A minibinder against a Streptomyces SUKH-3 domain protein

The starting design is a helical minibinder of 65 residues that rests its first helix and its C-terminal end against the target, a SUKH-3 domain-containing protein from Streptomyces. All structures and binding outcomes described here come from computation, and none has been measured.

Target sequence, possibly one domain of the protein: MRPRKTPGDIEMWLRENGWSPERNVEKDAEDAIARREEDLRRQGYPMRAPAVVHDFLRSYGLLELSYPGAPELALCLNPEIGYTSDGEEIAELAGNLGTSLFPVGFETEEGGVIVMDESGRVFYIHHTGFYFMGQSFYEALISRLSGDLLQDAEDFYV

Starting binder sequence: SLKELLKQIIELYKEITRLSIIYVIKGMSEEDAVKILEEKFKDNEYAKFVDIENVVRKTYKQMRF

Modelled complex:
């Protein structure tokens, strides 16, 4: 059984893929957020990115986190990647959770959209359903790289 | 058995879809993605049951990037 990943392992993964504590991509992140907000509005599901998403993407936005051992697969921290019809599912999950959600990434192995809520919780929208990834970005990455089975988002519905 | 045959077709379909998503994100043209995947799976015994061009076309249409 492989040991569970640690926060230090996650930081190393981030740094290997271009992250540093000083990273600031605010202009590009704000532009990407604005384009995704317009896209969701045009889909019929207007959403505003909460402050935590702006703060998150200013540092981590637009990173492509290549998976260890499978570098062709990645977790892309780009809010613009998703599906042309995903606004309905994002809005449904947000309503069930009783919170705002906004896309923050896309996971290429399973083709799921990664969303973040007002408190920084991370969820995953997959063609098989909605899943909880973690209470924070770091917890979500630890869970993903440790190979955890994801908990159904339904356990968090109000 | 029929059950095993369907399972293999579904797994191939999933693999082609996954690779198509990667190619879309990497900016590969739809035409090149079809060519690469048709060559990659040309000797796969289940490939005759999967319309690779259609899978690629649907993926490219559905993705936002």

On the binder's first helix, I21 and I25 lie against target F106, with I25 also reaching target I81. Beside them, I22 meets target L73 and K26 forms a salt bridge with target E64. At the other end of the binder, Q62 closes the third helix and makes a main-chain hydrogen bond with target T84. In the tail that follows, M63 rests on target Y83 and F106, while R64 pairs with the target's acidic D39 and E80 and bonds backbone to backbone with its G82.

Each step makes a substitution in the parent, meaning the best design so far, and is judged against it.

The first step, F65N, ranks higher than the starting design. Phenylalanine, the last residue of the binder's tail, only grazes target E80, and asparagine lightly touches E80 and I81. A small polar group may suit an exposed chain end better than an aromatic ring with little to cover, though such faint contacts cannot establish the cause. N65 is carried forward.

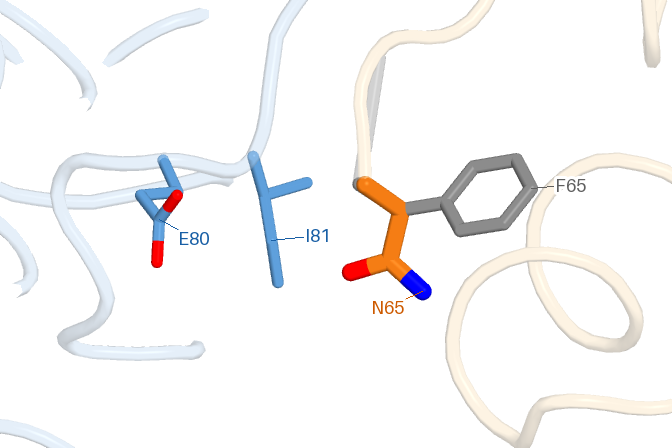
F65N beside target E80 and I81, with the old side chain in gray, the new one in orange and the target's residues in blue. Each close-up shows one of several predicted models, with close polar atoms joined by dashes; the description keeps to bonds found in a majority of the models.

With I25M, the binder is predicted to bind far more weakly. In the parent, this first-helix isoleucine sits against the hydrophobic target residues I81 and F106, whereas the methionine variant cannot be placed on the target with confidence. Methionine is also nonpolar, so the patch probably depends on the compact, branched shape of isoleucine. I25 stays.

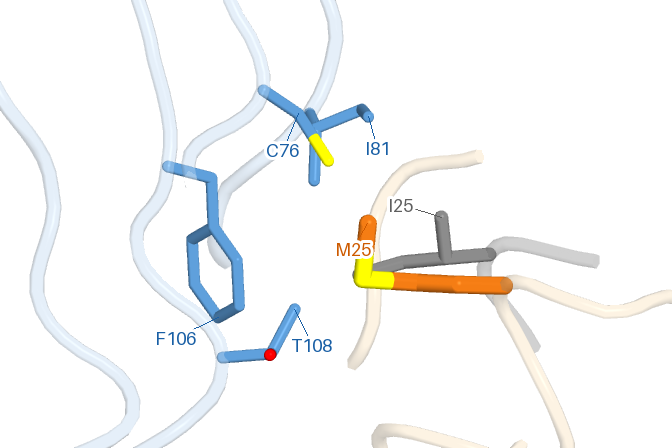
I25M with target C76, I81, F106 and T108.

R64W comes out far behind in the prediction. The parent's tail arginine lies along target R36, D39 and Y83, forms salt bridges with D39 and E80, and hydrogen-bonds to the backbone at R35 and G82. With tryptophan there is no reliable model of the complex. Its rigid double ring may be too bulky for this site, and the arginine is kept.

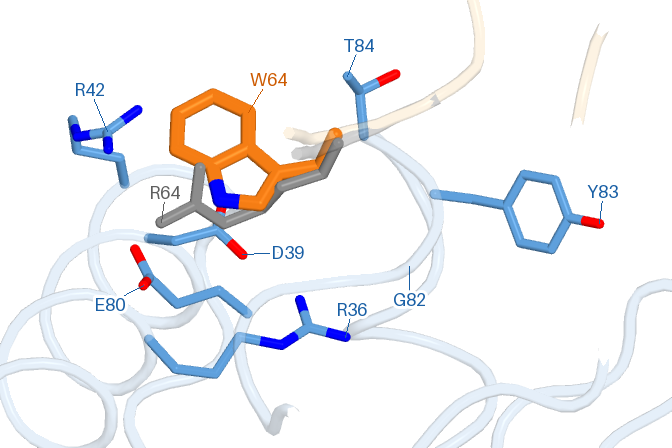
R64W among target R36, D39, R42, E80, G82, Y83 and T84.

K26P ranks far lower and is discarded. The lysine, on the first helix, only brushes target E64 in this parent, yet replacing it leaves no dependable bound structure. Proline lacks the amide hydrogen that a helix uses for its internal bonds and restricts the backbone. A disturbance next to I25 therefore seems a likelier cause than the loss of a light contact.

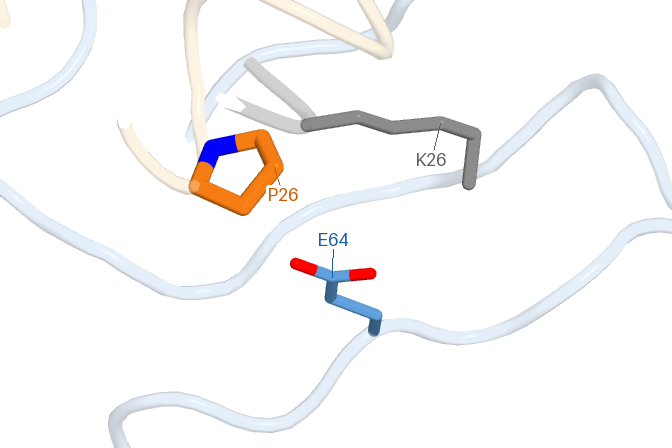
K26P near target E64.

Under R64Y, the modelled interface deteriorates. Tyrosine keeps the tail's main-chain bond to target G82 and lies against R36, D39, E80, Y83 and T84, but arginine's salt bridges and its bond to the R35 backbone are gone. The ring finds room, yet its flat shape apparently fits too poorly to repay what is lost. The parent stands.

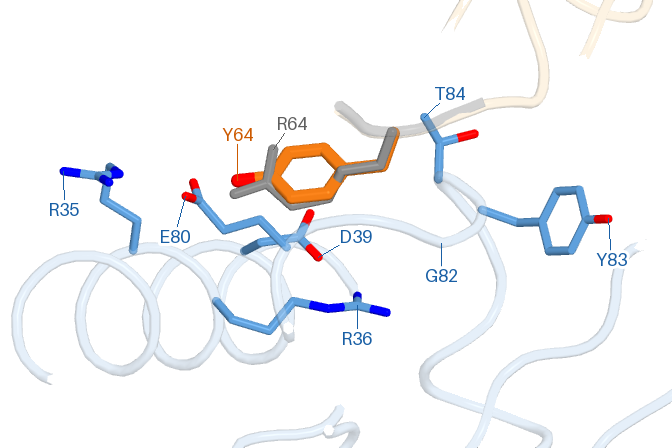
R64Y among target R35, R36, D39, E80, G82, Y83 and T84.

I25W is predicted to bind much more weakly. Isoleucine's fit against target I81 and F106 gives way to a complex too uncertain to interpret. A large ring here could hold the first helix away from the surface. Taken with the methionine result, this suggests that shape matters at position 25 beyond hydrophobicity alone, and isoleucine is retained.

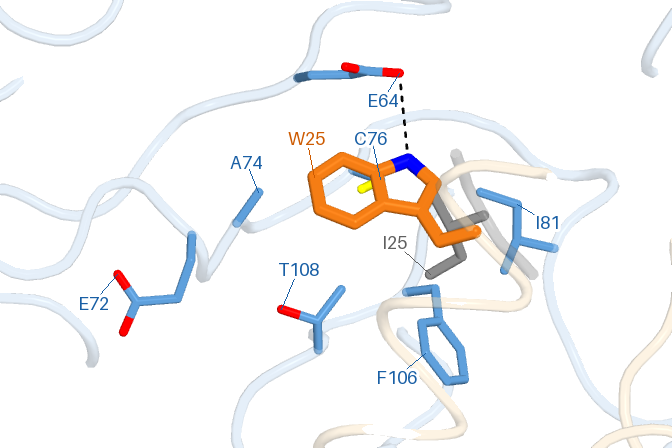
I25W with target E64, E72, A74, C76, I81, F106 and T108.

I22M leaves the ranking about where it was. In the parent, this first-helix isoleucine just skims target E72, L73 and T108. Methionine settles more firmly on T108, but the binder's I25 loses its packing against target F106. The gain and loss may cancel, and the substitution is not adopted.

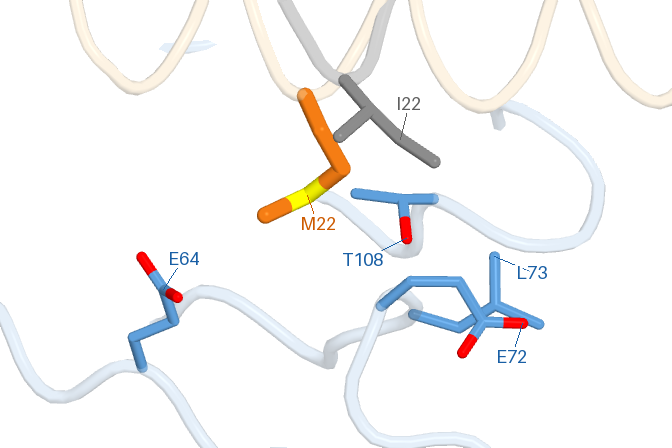
I22M with target E64, E72, L73 and T108.

I22K comes out behind in the prediction. Of isoleucine's light contacts, lysine keeps only a graze of target E72, with no salt bridge despite the opposite charges. Elsewhere, binder I21 gains contact with target T108, but I25 slips off F106 and Q62 loses a hydrogen bond to T84. A charged group at this partly nonpolar edge seems to unsettle the binder's seating, so I22 remains.

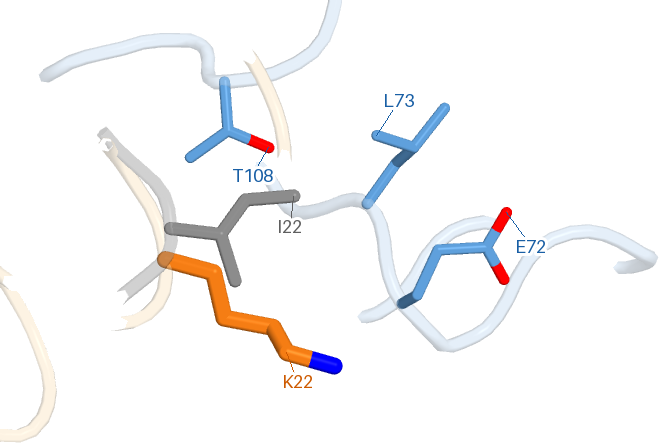
I22K with target E72, L73 and T108.

Q62R is predicted to bind more tightly. At the end of the third helix, arginine preserves glutamine's backbone hydrogen bonding with target T84 and adds packing against target Y83. Its long chain and flat, positively charged guanidinium group are well suited to lying against an aromatic ring, which plausibly explains the gain. R62 joins N65 in the new parent.

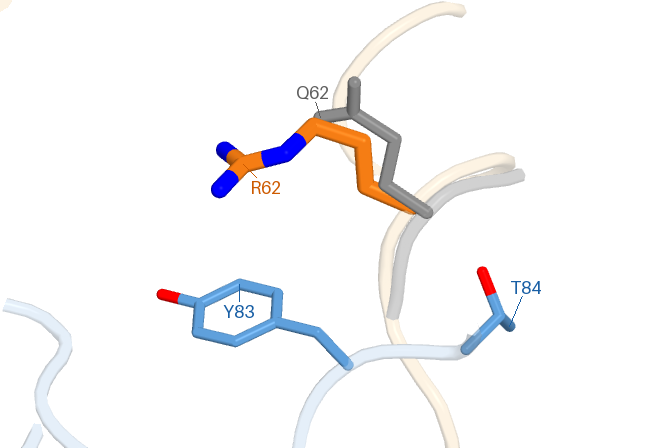
Q62R beside target Y83 and T84.

I22Q ranks lower and is set aside. Glutamine leans on target E72 but gives up isoleucine's light touches on L73 and T108. One helical turn away, the binder's R18 also loses its hydrogen bond to the backbone of target E109. As with lysine, the polar side chain keeps only the contact with E72, which suggests that position 22 is better served by nonpolar contact toward T108.

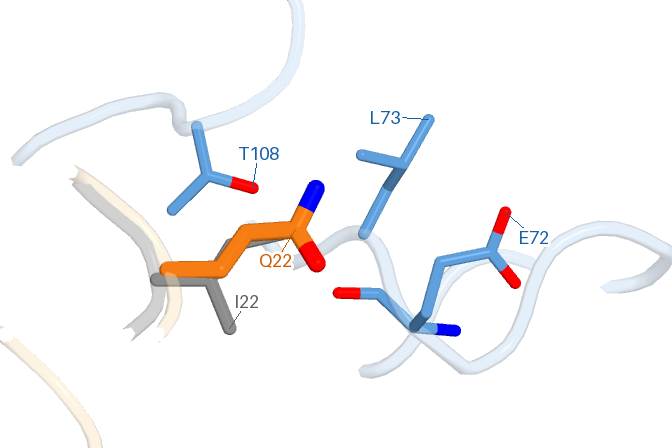
I22Q with target E72, L73 and T108.

With R18E, the modelled interface deteriorates sharply. The first-helix arginine donates a hydrogen bond to the backbone of target E109, while glutamate cannot do so and makes only glancing contact with that residue. The binder's R64 also ends up near the like charge of target R42. Repulsion between the new carboxylate and E109 is a likely contributor, and R18 is kept.

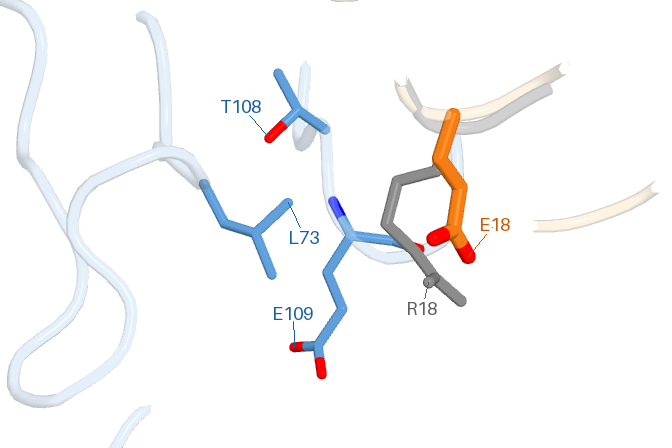
R18E with target L73, T108 and E109.

R64Q is predicted to bind more weakly. Glutamine hydrogen-bonds to target D39 and rests on T84, but the tail loses its salt bridges, its packing on R36 and Y83, and its main-chain bond to G82. This polar side chain appears to fill the site too loosely to hold the backbone in place. The parent is unchanged.

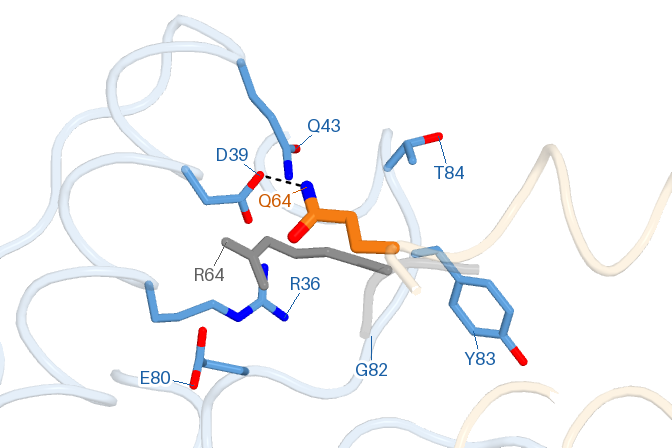
R64Q among target R36, D39, Q43, E80, G82, Y83 and T84.

R18D falls far behind in the prediction and is dropped. Arginine's bond to the target E109 backbone disappears, and the short aspartate makes no consistent contact with the target. Aspartate is a poor helix former, but the similar result with glutamate points to their shared negative charge, close to an acidic target loop.

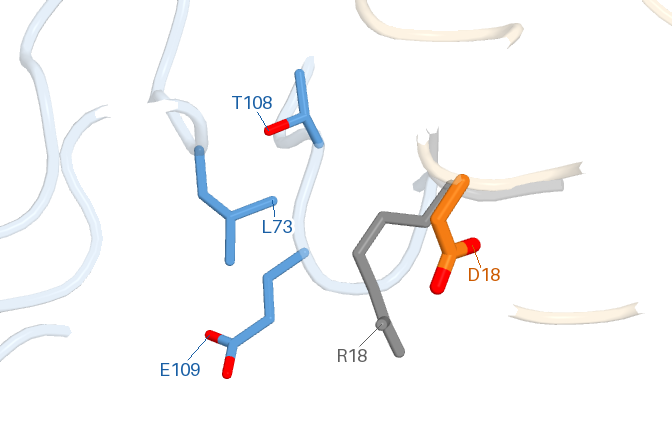
R18D with target L73, T108 and E109.

R18V ranks about level with the parent. Valine also gives up the hydrogen bond to target E109, and it merely brushes L73, T108 and E109. That bond and the positive charge thus appear dispensable, strengthening the inference that the acidic variants suffer from the charge they introduce. With no gain from valine, R18 stays.

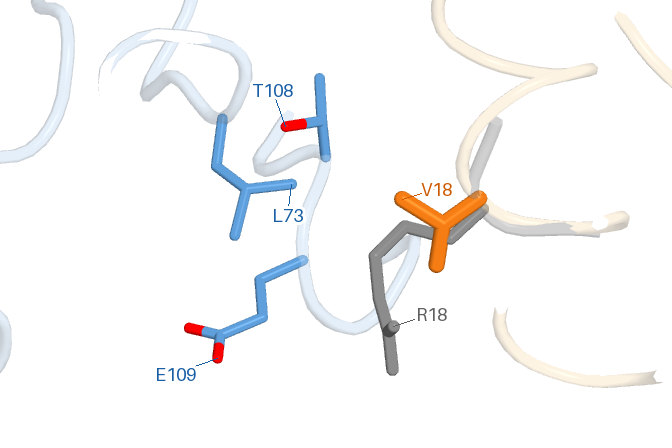
R18V with target L73, T108 and E109.

R62K ranks lower. At the end of the third helix, lysine retains both the packing on target Y83 and the backbone hydrogen bonding with T84. Binder R18 loses its bond to target E109, but the valine variant tolerates that loss, so the contacts do not explain the decline. Arginine's flat tip may simply suit the tyrosine ring better, and it is retained.

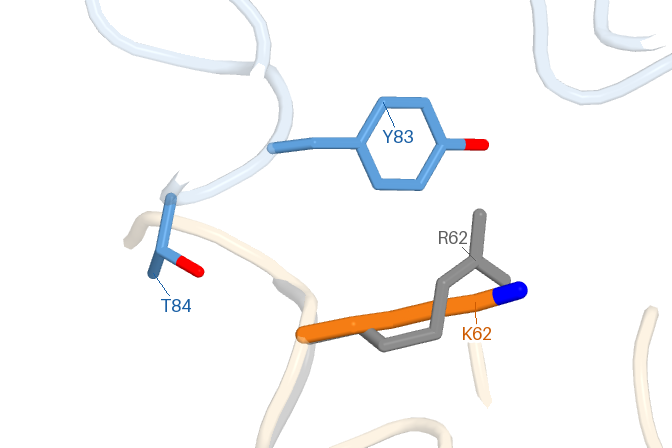
R62K beside target Y83 and T84.

With R64I, the modelled interface improves. Isoleucine gives up the salt bridges to target D39 and E80, but it keeps the main-chain bond to G82 and nestles against R36, D39, G82, Y83 and T84. It also removes a positive charge from beside target R36, and binder I22 now rests on target T108. Tyrosine and glutamine remove that charge too and rank lower, so the likely advantage is a compact, branched side chain that fills the site while favoring an extended backbone. I64 is carried forward.

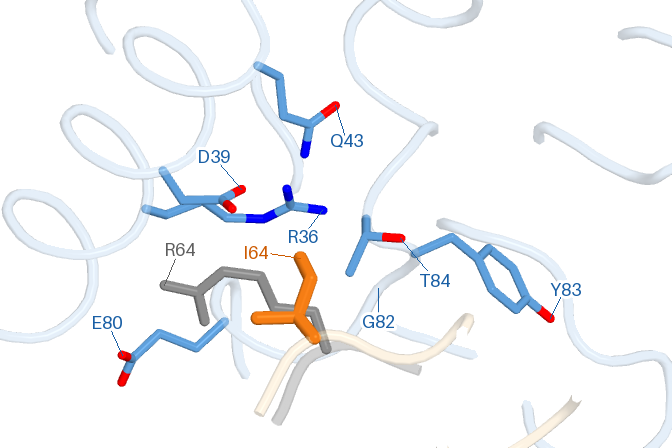
R64I among target R36, D39, Q43, E80, G82, Y83 and T84.

The best design overall is F65N/Q62R/R64I, which ranks far higher than the starting design and has a confidently predicted interface.

Final binder sequence: SLKELLKQIIELYKEITRLSIIYVIKGMSEEDAVKILEEKFKDNEYAKFVDIENVVRKTYKRMIN

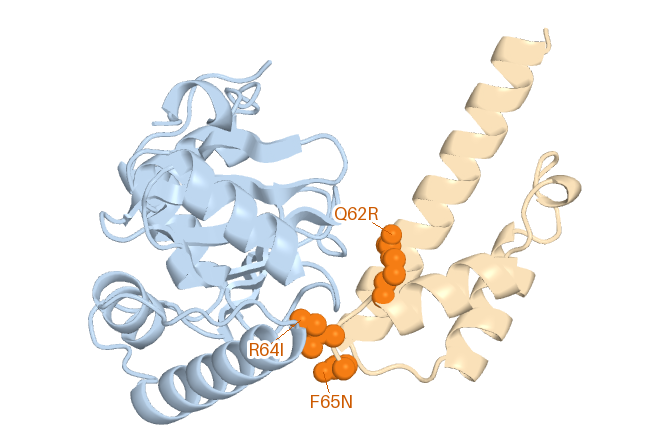
The whole final complex, with the target in pale blue, the binder in pale orange and the side chains that differ from the start as orange spheres.

For this target, the predictions favor a binder that covers the hydrophobic patch at I81 and F106 while pairing its backbone with the loop from G82 to T84. Binder I21, I25 and M63 cover the patch. Of these only position 25 is varied, and it favors isoleucine strongly over methionine or tryptophan. Nearby, position 22 does best with a nonpolar side chain and worse with lysine or glutamine. Position 26 keeps a lysine that pairs with target E64 in the final model, and proline there is best avoided. Position 18 accepts arginine or valine, but acidic residues facing target E109 are heavily disfavored.

At the C-terminal end, the predictions favor arginine at position 62, lying against target Y83, and asparagine over phenylalanine at position 65. Position 64 does best with a compact, branched hydrophobic residue that preserves the backbone bond to target G82, and poorly with aromatic rings or glutamine. Although charged target residues surround that position, a close nonpolar fit is predicted to serve it better than salt bridges.